A leucine in the tail of the target, a TF-B3 domain-containing protein from Capsella rubella, lies against a patch of aromatic and aliphatic side chains on the starting nanobody. It belongs to a largely hydrophobic site assembled mostly from loops and strands.

Target sequence: MDAGFDIDGDMIISKTLTRTDVDKHGRMHLPKSQVLSVLTKMKDVTEESLLNGIELEVLDTINNHSYSVILKSRNISKEFVLGTGWSTLKYSLELKEGDNLKLYWDYLNYKFIILNFEYSLIPF

Starting nanobody: QLQLVESGGGLVQAGGSLRLSCTASGSTAILGWFRQGPGKEREFVAVIFVFVGLRYYVDSVKGRFTISRDNAKNTLYLQMNSLKSEDTAVYYCAAIQSGLQGTRYWGKGTRVTVSS

This is the structural model for those sequences.
């Protein structure tokens, strides 16, 4: 049926950004259980590829701009971060502590879609 | 500037159906419906992310309401089935304009009254 039109809530990573997510360190920690759910719908993911880092596209549909970020595990499937590329994204969107960033994994198009990153029209 | 014109509101009996329409005058990135019931704050109902076709609903309407869009007419719809008295509200079309500005726009609203 029309599953491709409705957002699959299991594919949403939701993070209220902390000070360390938006400071100068250049990485953002992700909730483990939400990442594990997303990984069930990623192609060709291995423990090795996560340790090395997987390059992924993040699309801002409001500004029609894509970012490249690296999703990686800091240890065997225990801690997940967005590393390389995060600083470019957070500064471009002027992300701040307390903003709620919601990333939807569009497994049909193999990219993250930004659903929300500040107080906006949409309350996700 | 972007203009949003809603239509389709009216009086309907509980259990009935109604379809709301919203015509946008220009390019949009996100289109959605909000509602404000008597004595209540405005609340989110449904949204569509135009460029990727993704849809999201508030839990209280899931399975009863369907958001959709007609690209040729630049028109947003809300099909409301199995209406309840709790759905009585002024329904507002809302949009985020595409592009670097990301400006938010609101329609004037269309009234829906569900009688038991």
């Amino acid at each position: 049926m029309d599953a491709g039109f409705d957002i699959d809530g299991d594919m949403i990573i939701s993070k209220t950004l902390t000070r360390t997510d938006v400071d100068k360190h250049g990485r953002m920690h992700l909730p483990k259980s939400q990442v594990l759910s997303v990984l069930t719908k990623m192609k060709d993911v291995t423990e090795e590829s996560l340790l090395n880092g997987i390059e992924l596209e993040v699309l801002d549909t409001i500004n029609n701009h894509s970012y490249s970020v690296i999703l990686k595990s800091r240890n065997i499937s225990k801690e997940f971060v967005l590393g390389t590329g995060w600083s470019t994204l957070k500064y471009s969107l002027e992300l701040k502590e307390g903003d709620n960033l919601k990333l939807y994994w569009d497994y049909l198009n193999y990219k993250f879609i930004i659903l929300n990153f500040e107080y906006s029209l949409i309350p996700f | 500037q972007l203009q949003l014109v809603e239509s389709g509101g009216g009086l309907v009996q509980a259990g009935g159906s109604l379809r709301l329409s919203c015509t946008a005058s220009g390019s949009t990135a996100i289109l959605g419906w909000f509602r404000q019931g008597p004595g209540k704050e405005r609340e989110f109902v449904a949204v569509i992310f135009v460029f990727v076709g993704l849809r999201y609903y508030v839990d209280s309407v899931k399975g009863r309401f369907t958001i959709s869009r007609d690209n040729a007419k630049n028109t947003l719809y809300l099909q409301m089935n199995s209406l309840k008295s709790e759905d009585t509200a002024v329904y507002y079309c809302a949009a985020i304009q595409s592009g670097l500005q990301g400006t938010r726009y609101w329609g004037k609203g269309t009234r829906v009254t569900v009688s038991s």

The structures described here are computed, as is every verdict on whether a swap helps, harms or preserves binding; nothing is measured. Residues are numbered sequentially along each chain, without an antibody numbering scheme.

That leucine is target Leu121, and the binder meets it with Phe34, Ala94, Ile96 and Trp106. Target Ile62 rests against binder Ile30 and Ile96 and shares a backbone hydrogen bond with binder Gly99. Around the binder's second binding loop, CDR2, Phe49, Val52 and Leu54 cover a surface that includes target Ile7, Ile113 and Leu115. Each variant is made from the running best and compared with it, beginning with this design.

Adding Q97Y to the binder should leave predicted binding about the same. Binder Gln97, in CDR3, only grazes target Ile62, and the tyrosine finds no lasting partner. An aromatic ring can bury a good deal of surface, but this one appears to have nothing to lie against. The starting design remains the running best.

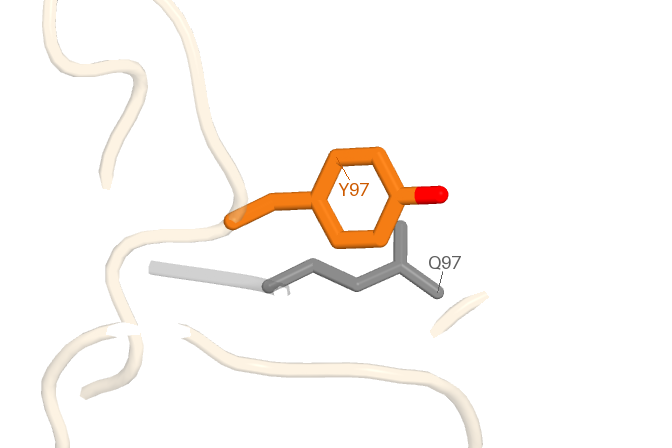
Q97Y is shown with the old side chain in gray and the new in orange; target residues, blue in the close-ups, are too distant to be drawn here. Here and below, any dashes link polar atoms that lie close in one sampled model; only those that persist from model to model count as bonds in the text.

If I96V is made, binding to the target is likely to be comparable. Valine is one carbon smaller than isoleucine, yet this CDR3 residue still reaches target Ile62 and Leu121. Elsewhere, binder Ala29 settles against target Ile62, binder Phe51 meets target Asn64, and the backbone of binder Leu100 hydrogen-bonds to target Asn63. These extra contacts bring no clear predicted gain, and the swap is not kept.

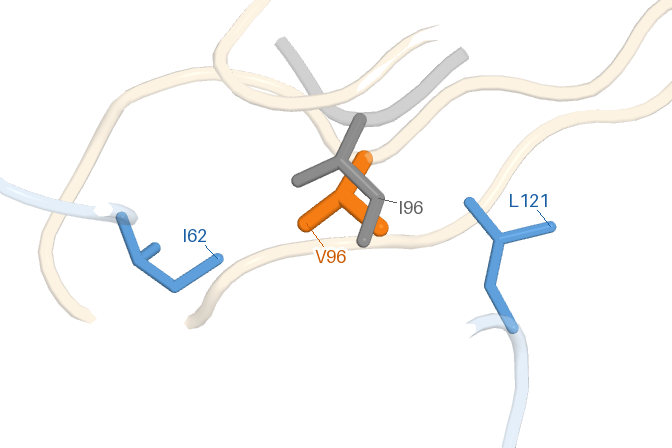
Binder swap I96V is shown with target Ile62 and Leu121.

The prediction for G99L reads: probably a worse binder. Binder Gly99 bonds backbone to backbone with target Ile62, and with leucine there the complex cannot be modelled with confidence. Glycine permits close approach and backbone angles that other residues find costly, so leucine may crowd the target loop or distort CDR3. Gly99 stays.

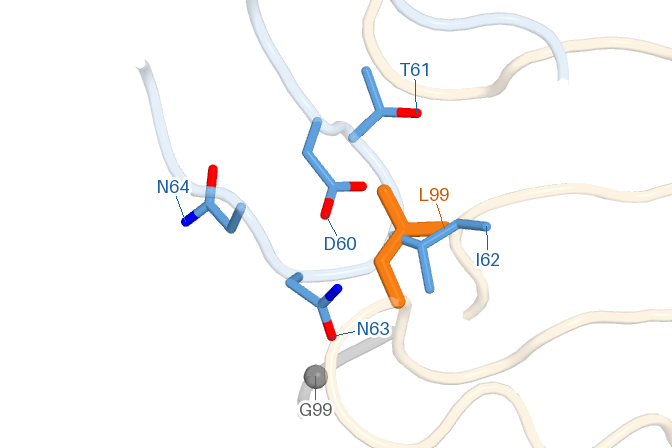
G99L is laid onto the earlier design's pose beside target residues Asp60 through Asn64.

Adding V52L/G102M is expected to weaken binding. In the running best, binder Val52 sits against target Ile113, while binder Gly102 in CDR3 just brushes target Ile62. Both swaps add hydrophobic bulk, but the variant has no reliable placement from which to read new contacts. The loss cannot be assigned to either swap, and both are dropped.

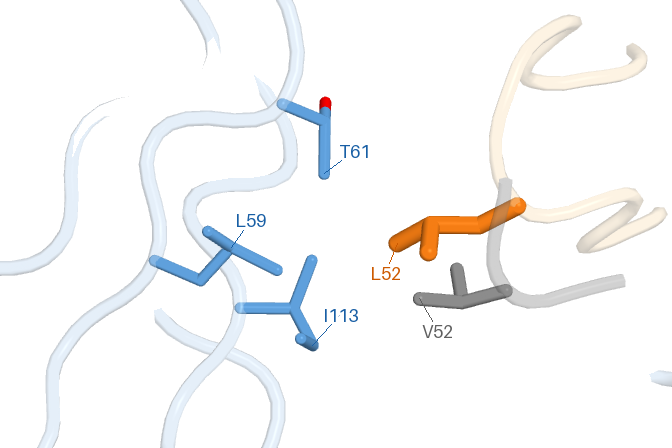
Binder swap V52L is shown with target Leu59, Thr61 and Ile113.

If A29L is made, predicted binding is poorer. Binder Ala29, in CDR1, makes only glancing contact with target Thr61 and Ile62. A longer side chain might seem a way to firm that up, but the variant's position on the target becomes uncertain. One reading is that the gap suits a methyl group and little more, since a light contact need not mean spare room. Alanine is retained.

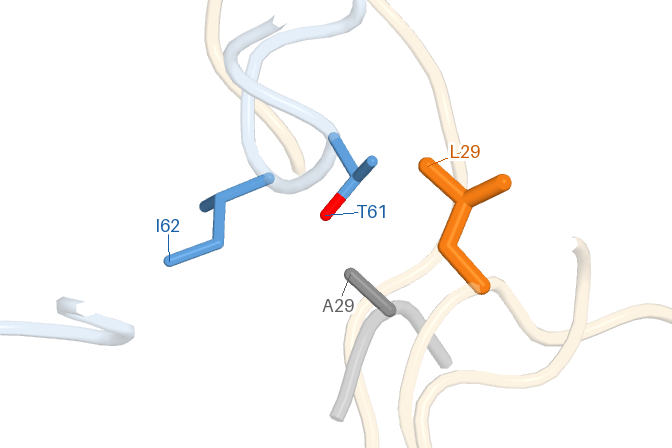
Binder swap A29L is shown beside target Thr61 and Ile62.

For I30Y/G53Y, the forecast is probably a worse binder. Binder Ile30 in CDR1 bridges target Ile62 and Ile122, and binder Gly53 in CDR2 lies at the edge of target Phe5. With both tyrosines present, no dependable complex emerges. A ring may be too large for the isoleucine's space, or losing glycine may strain the CDR2 turn; the pair cannot distinguish these possibilities. Neither swap is kept.

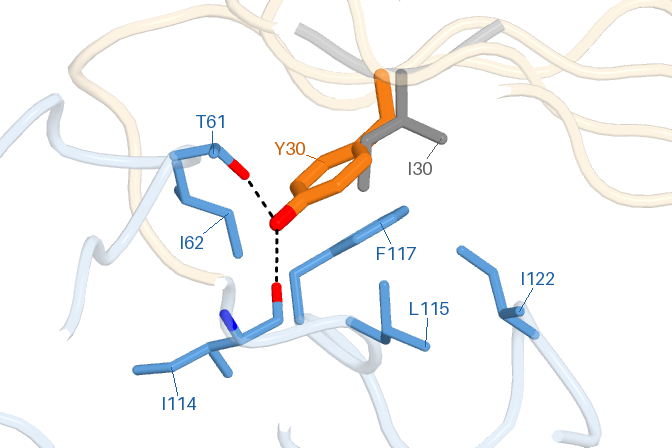
Binder swap I30Y is shown among target Thr61, Ile62, Ile114, Leu115, Phe117 and Ile122.

Adding R55I to the binder should make modelled binding weaker. Binder Arg55, at the end of CDR2, pairs its backbone with those of target Phe5 and Ile7 and rests against target Phe5 and Asp6. The isoleucine variant cannot be placed reliably. Isoleucine offers the same backbone groups, so the likelier cost is its short, branched shape or the loss of a positive charge beside the aspartate. Arginine stays.

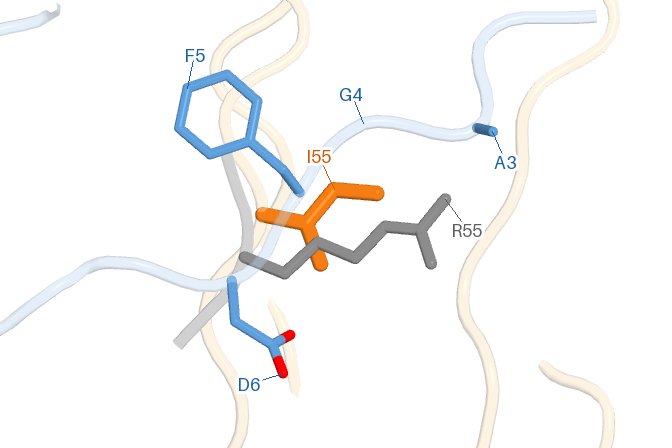
Binder swap R55I is shown with target Ala3, Gly4, Phe5 and Asp6.

If V52Q/G102F is made, binding is predicted to be comparable. The binder shifts on the target: its residue 52 trades target Ile113 for Thr61, a reasonable neighbor for polar glutamine, and its new Phe102 lies against target Tyr119, whereas glycine only skimmed Ile62. Gains and losses may cancel. Larger residues can evidently be accommodated at both positions, so size alone does not explain the V52L/G102M result. The running best is unchanged.

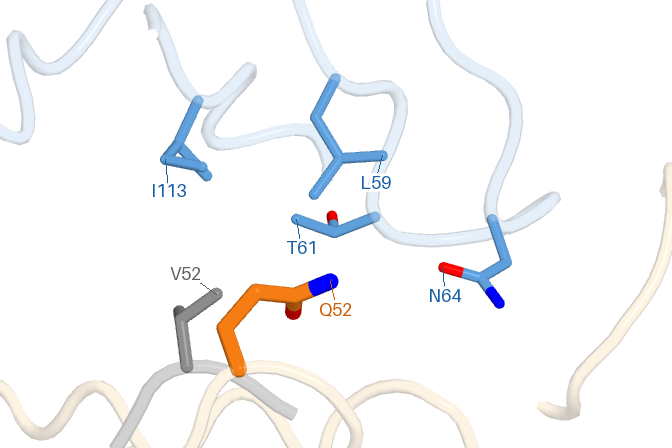
Binder swap V52Q is shown with target Leu59, Thr61, Asn64 and Ile113.

The computed verdict on R55H: probably a worse binder. The arginine's backbone pairing with target Phe5 and Ile7 gives way to a complex too uncertain to interpret. Histidine is polar, but it is shorter than arginine and mostly uncharged at neutral pH. Taken with R55I, this suggests that the acidic stretch around target Asp6 prefers a long, flexible, positive side chain. The swap is set aside.

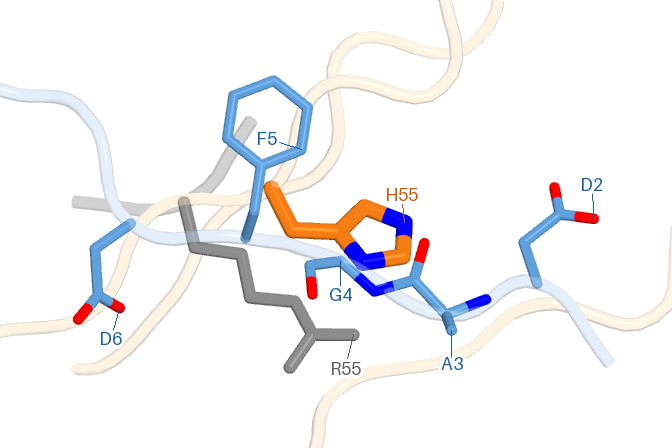
Binder swap R55H is shown alongside target residues Asp2 through Asp6.

Adding F49M is expected to make little difference to binding. The ring of binder Phe49 touches target Ile7, Leu115 and Phe124, whereas methionine keeps only Leu115. A flexible hydrophobic side chain seems an adequate substitute, perhaps because Leu115 is the partner that matters most. The starting design is still the running best.

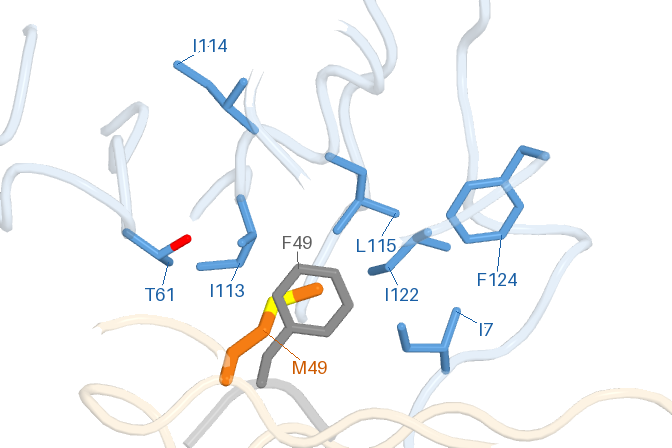
Binder swap F49M is shown with target neighbors including Ile7, Leu115 and Phe124.

If F49Y/L100N is made, predicted binding is better. Binder Tyr49 stays against target Ile7 and Leu115, gives up Phe124, and adds a hydrogen bond to the Leu115 backbone. In CDR3, Leu100 only brushes target Asn63, and Asn100 is similarly loose beside Ile62 and Asn63. Binder Ala29 also closes onto target Ile62.

Tyrosine suits a hydrophobic surface with an available backbone group, because it offers both a ring and a hydroxyl. That is an appealing explanation, but replacing a little-used leucine with a polar residue may also contribute, and neither swap is tested alone. Both are carried into the new running best.

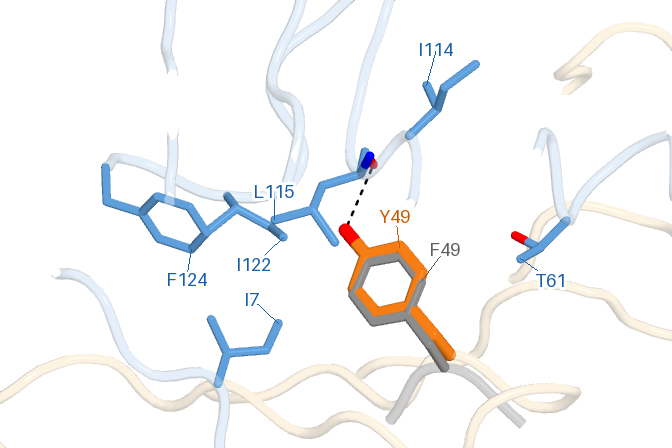
Binder swap F49Y is shown with target Ile7, Thr61, Ile114, Leu115, Ile122 and Phe124.

For F51L, the prediction is probably a better binder. Binder Phe51 in CDR2 hardly reaches target Thr61, while leucine nestles against both Thr61 and Asn64. The smaller, branched side chain may follow this loop more closely than a flat ring can. The gain comes even though binder Tyr49 loses target Ile7 and binder Leu54 loses target Ile113. Leu51 joins the running best.

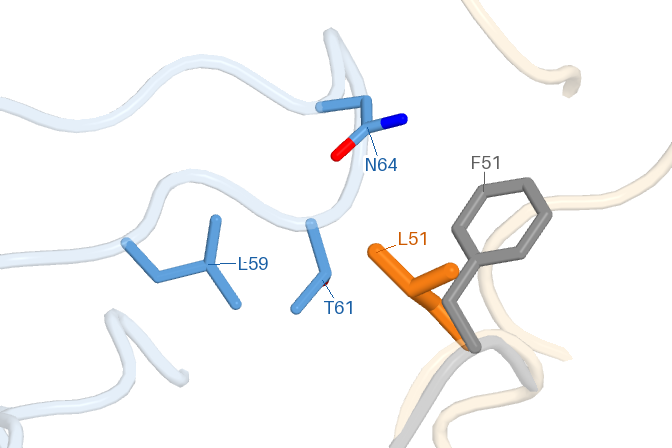
Binder swap F51L is shown with target Leu59, Thr61 and Asn64.

Adding L31M should make modelled binding tighter. Binder Leu31, at the end of CDR1, only grazes target Phe124, and methionine has no consistent target contact, so its own contacts do not explain the result. However, binder Tyr49 regains target Ile7 and binder Leu54 regains target Ile113. Methionine may act indirectly, adjusting the nanobody's packing beneath CDR2. It is carried forward.

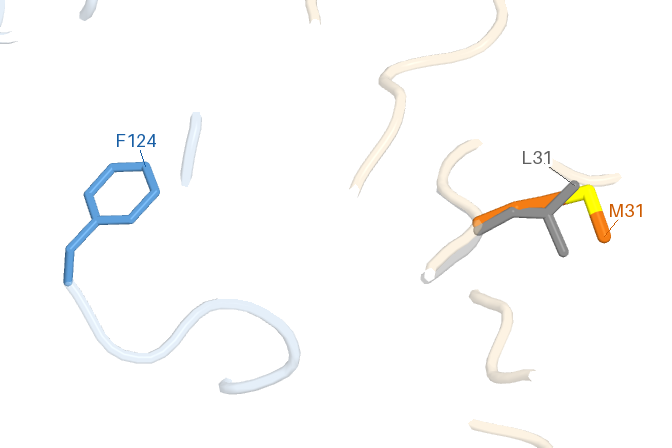
Binder swap L31M is shown with target Phe124.

If L51V/I96M is made, binding is expected to be poorer. Binder Val51 loses the hold that leucine has on target Thr61 and Asn64. Binder Ile96 touches target Ile62, Tyr119 and Leu121 in the running best, but methionine retains only Leu121. Valine may be too short, and unbranched methionine may fill its space less well than isoleucine or valine. Either could account for the loss, and the running best keeps Leu51 and Ile96.

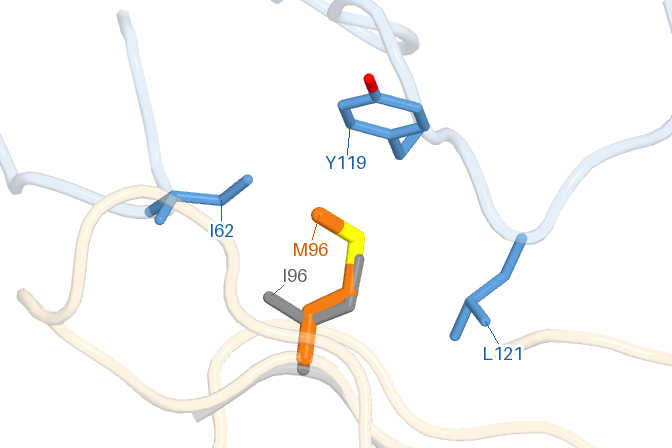
Binder swap I96M is shown with target Ile62, Tyr119 and Leu121.

The prediction for L54R/G99Y reads: probably a far worse binder. Binder Leu54 occupies a hydrophobic patch formed by target Ile7, Tyr104 and Ile113, and binder Gly99 supplies the backbone bond to target Ile62. No trustworthy arrangement is found for the variant. Arginine would bring a charge into a greasy patch, while tyrosine would add bulk where leucine already fares poorly. Both are plausible causes, though their shares are unknown, and neither is kept.

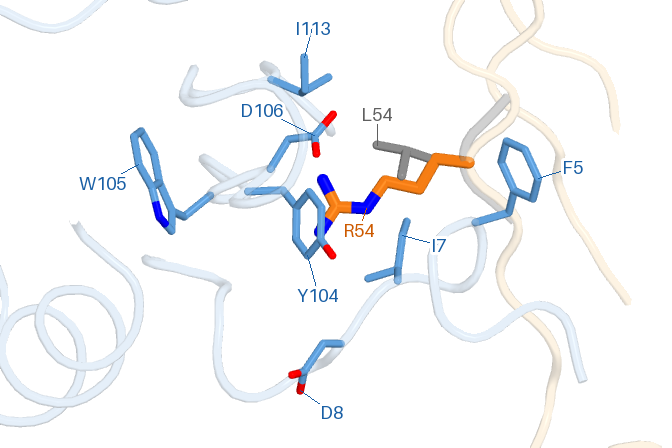
L54R is laid onto the earlier design's pose, with target residues including Ile7, Tyr104 and Ile113.

Adding Q101R/R104I to the binder is predicted to tighten binding. In CDR3, Gln101 lies against target Tyr119, whereas Arg101 forms a salt bridge with target Asp60 and rests on Ile62 and Phe117. Arginine suits such a mixed surface, having a hydrocarbon stem and a charged tip. Binder Ile104 gives up the hydrogen bond that Arg104 makes to the backbone of target Ser120, but it stays against Leu121 as a fully nonpolar neighbor.

Elsewhere, binder Phe44 gains target Leu121 and binder Tyr56 gains target Pro123, while binder Val47 loses target Ile122. The salt bridge may well contribute, but the swaps arrive together and share the credit. Both are kept.

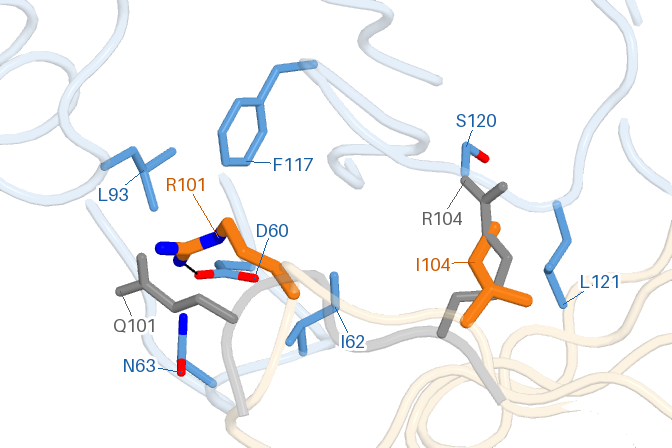
Binder swaps Q101R/R104I are shown with target residues including Asp60, Ile62, Phe117, Ser120 and Leu121.

The best design overall therefore carries L31M/F49Y/F51L/L100N/Q101R/R104I. It is predicted to bind far better than the starting nanobody, and its interface is modelled with confidence.

Final sequence: QLQLVESGGGLVQAGGSLRLSCTASGSTAIMGWFRQGPGKEREFVAVIYVLVGLRYYVDSVKGRFTISRDNAKNTLYLQMNSLKSEDTAVYYCAAIQSGNRGTIYWGKGTRVTVSS

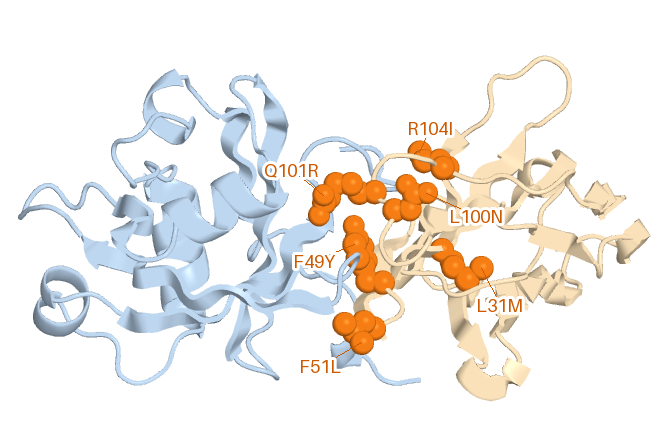
The whole final complex is shown with the target in pale blue, the binder in pale orange and the side chains that differ from the start as orange spheres.

The predictions favor a binder that covers target Leu121 and Ile62 with well-fitted hydrophobic side chains. Binder Ile30, Phe34, Phe44, Val47, Ala94 and Ile104 surround the leucine. The isoleucine is met by a small Ala29 and by branched residues at binder positions 30 and 96, with valine apparently serving at 96 too. In CDR2, the favored design places Leu51 against target Thr61 and Asn64, Leu54 on the patch around target Ile7, and a hydrophobic residue at 49, here a tyrosine that also bonds to the backbone of target Leu115. Methionine is preferred at binder position 31, probably for indirect support.

The favored polar contacts are precisely placed: binder Gly99 against the backbone of target Ile62, binder Arg55 pairing backbones with target Phe5 and Ile7 while forming a salt bridge with Asp6, and binder Arg101 reaching target Asp60. The predictions argue against bulk at binder positions 29 and 99 and against replacing Arg55. On the less certain evidence of paired swaps, they also discourage a charge at 54, tyrosines at 30 and 53, leucine at 52 with methionine at 102, and a shortened residue 51 with methionine at 96.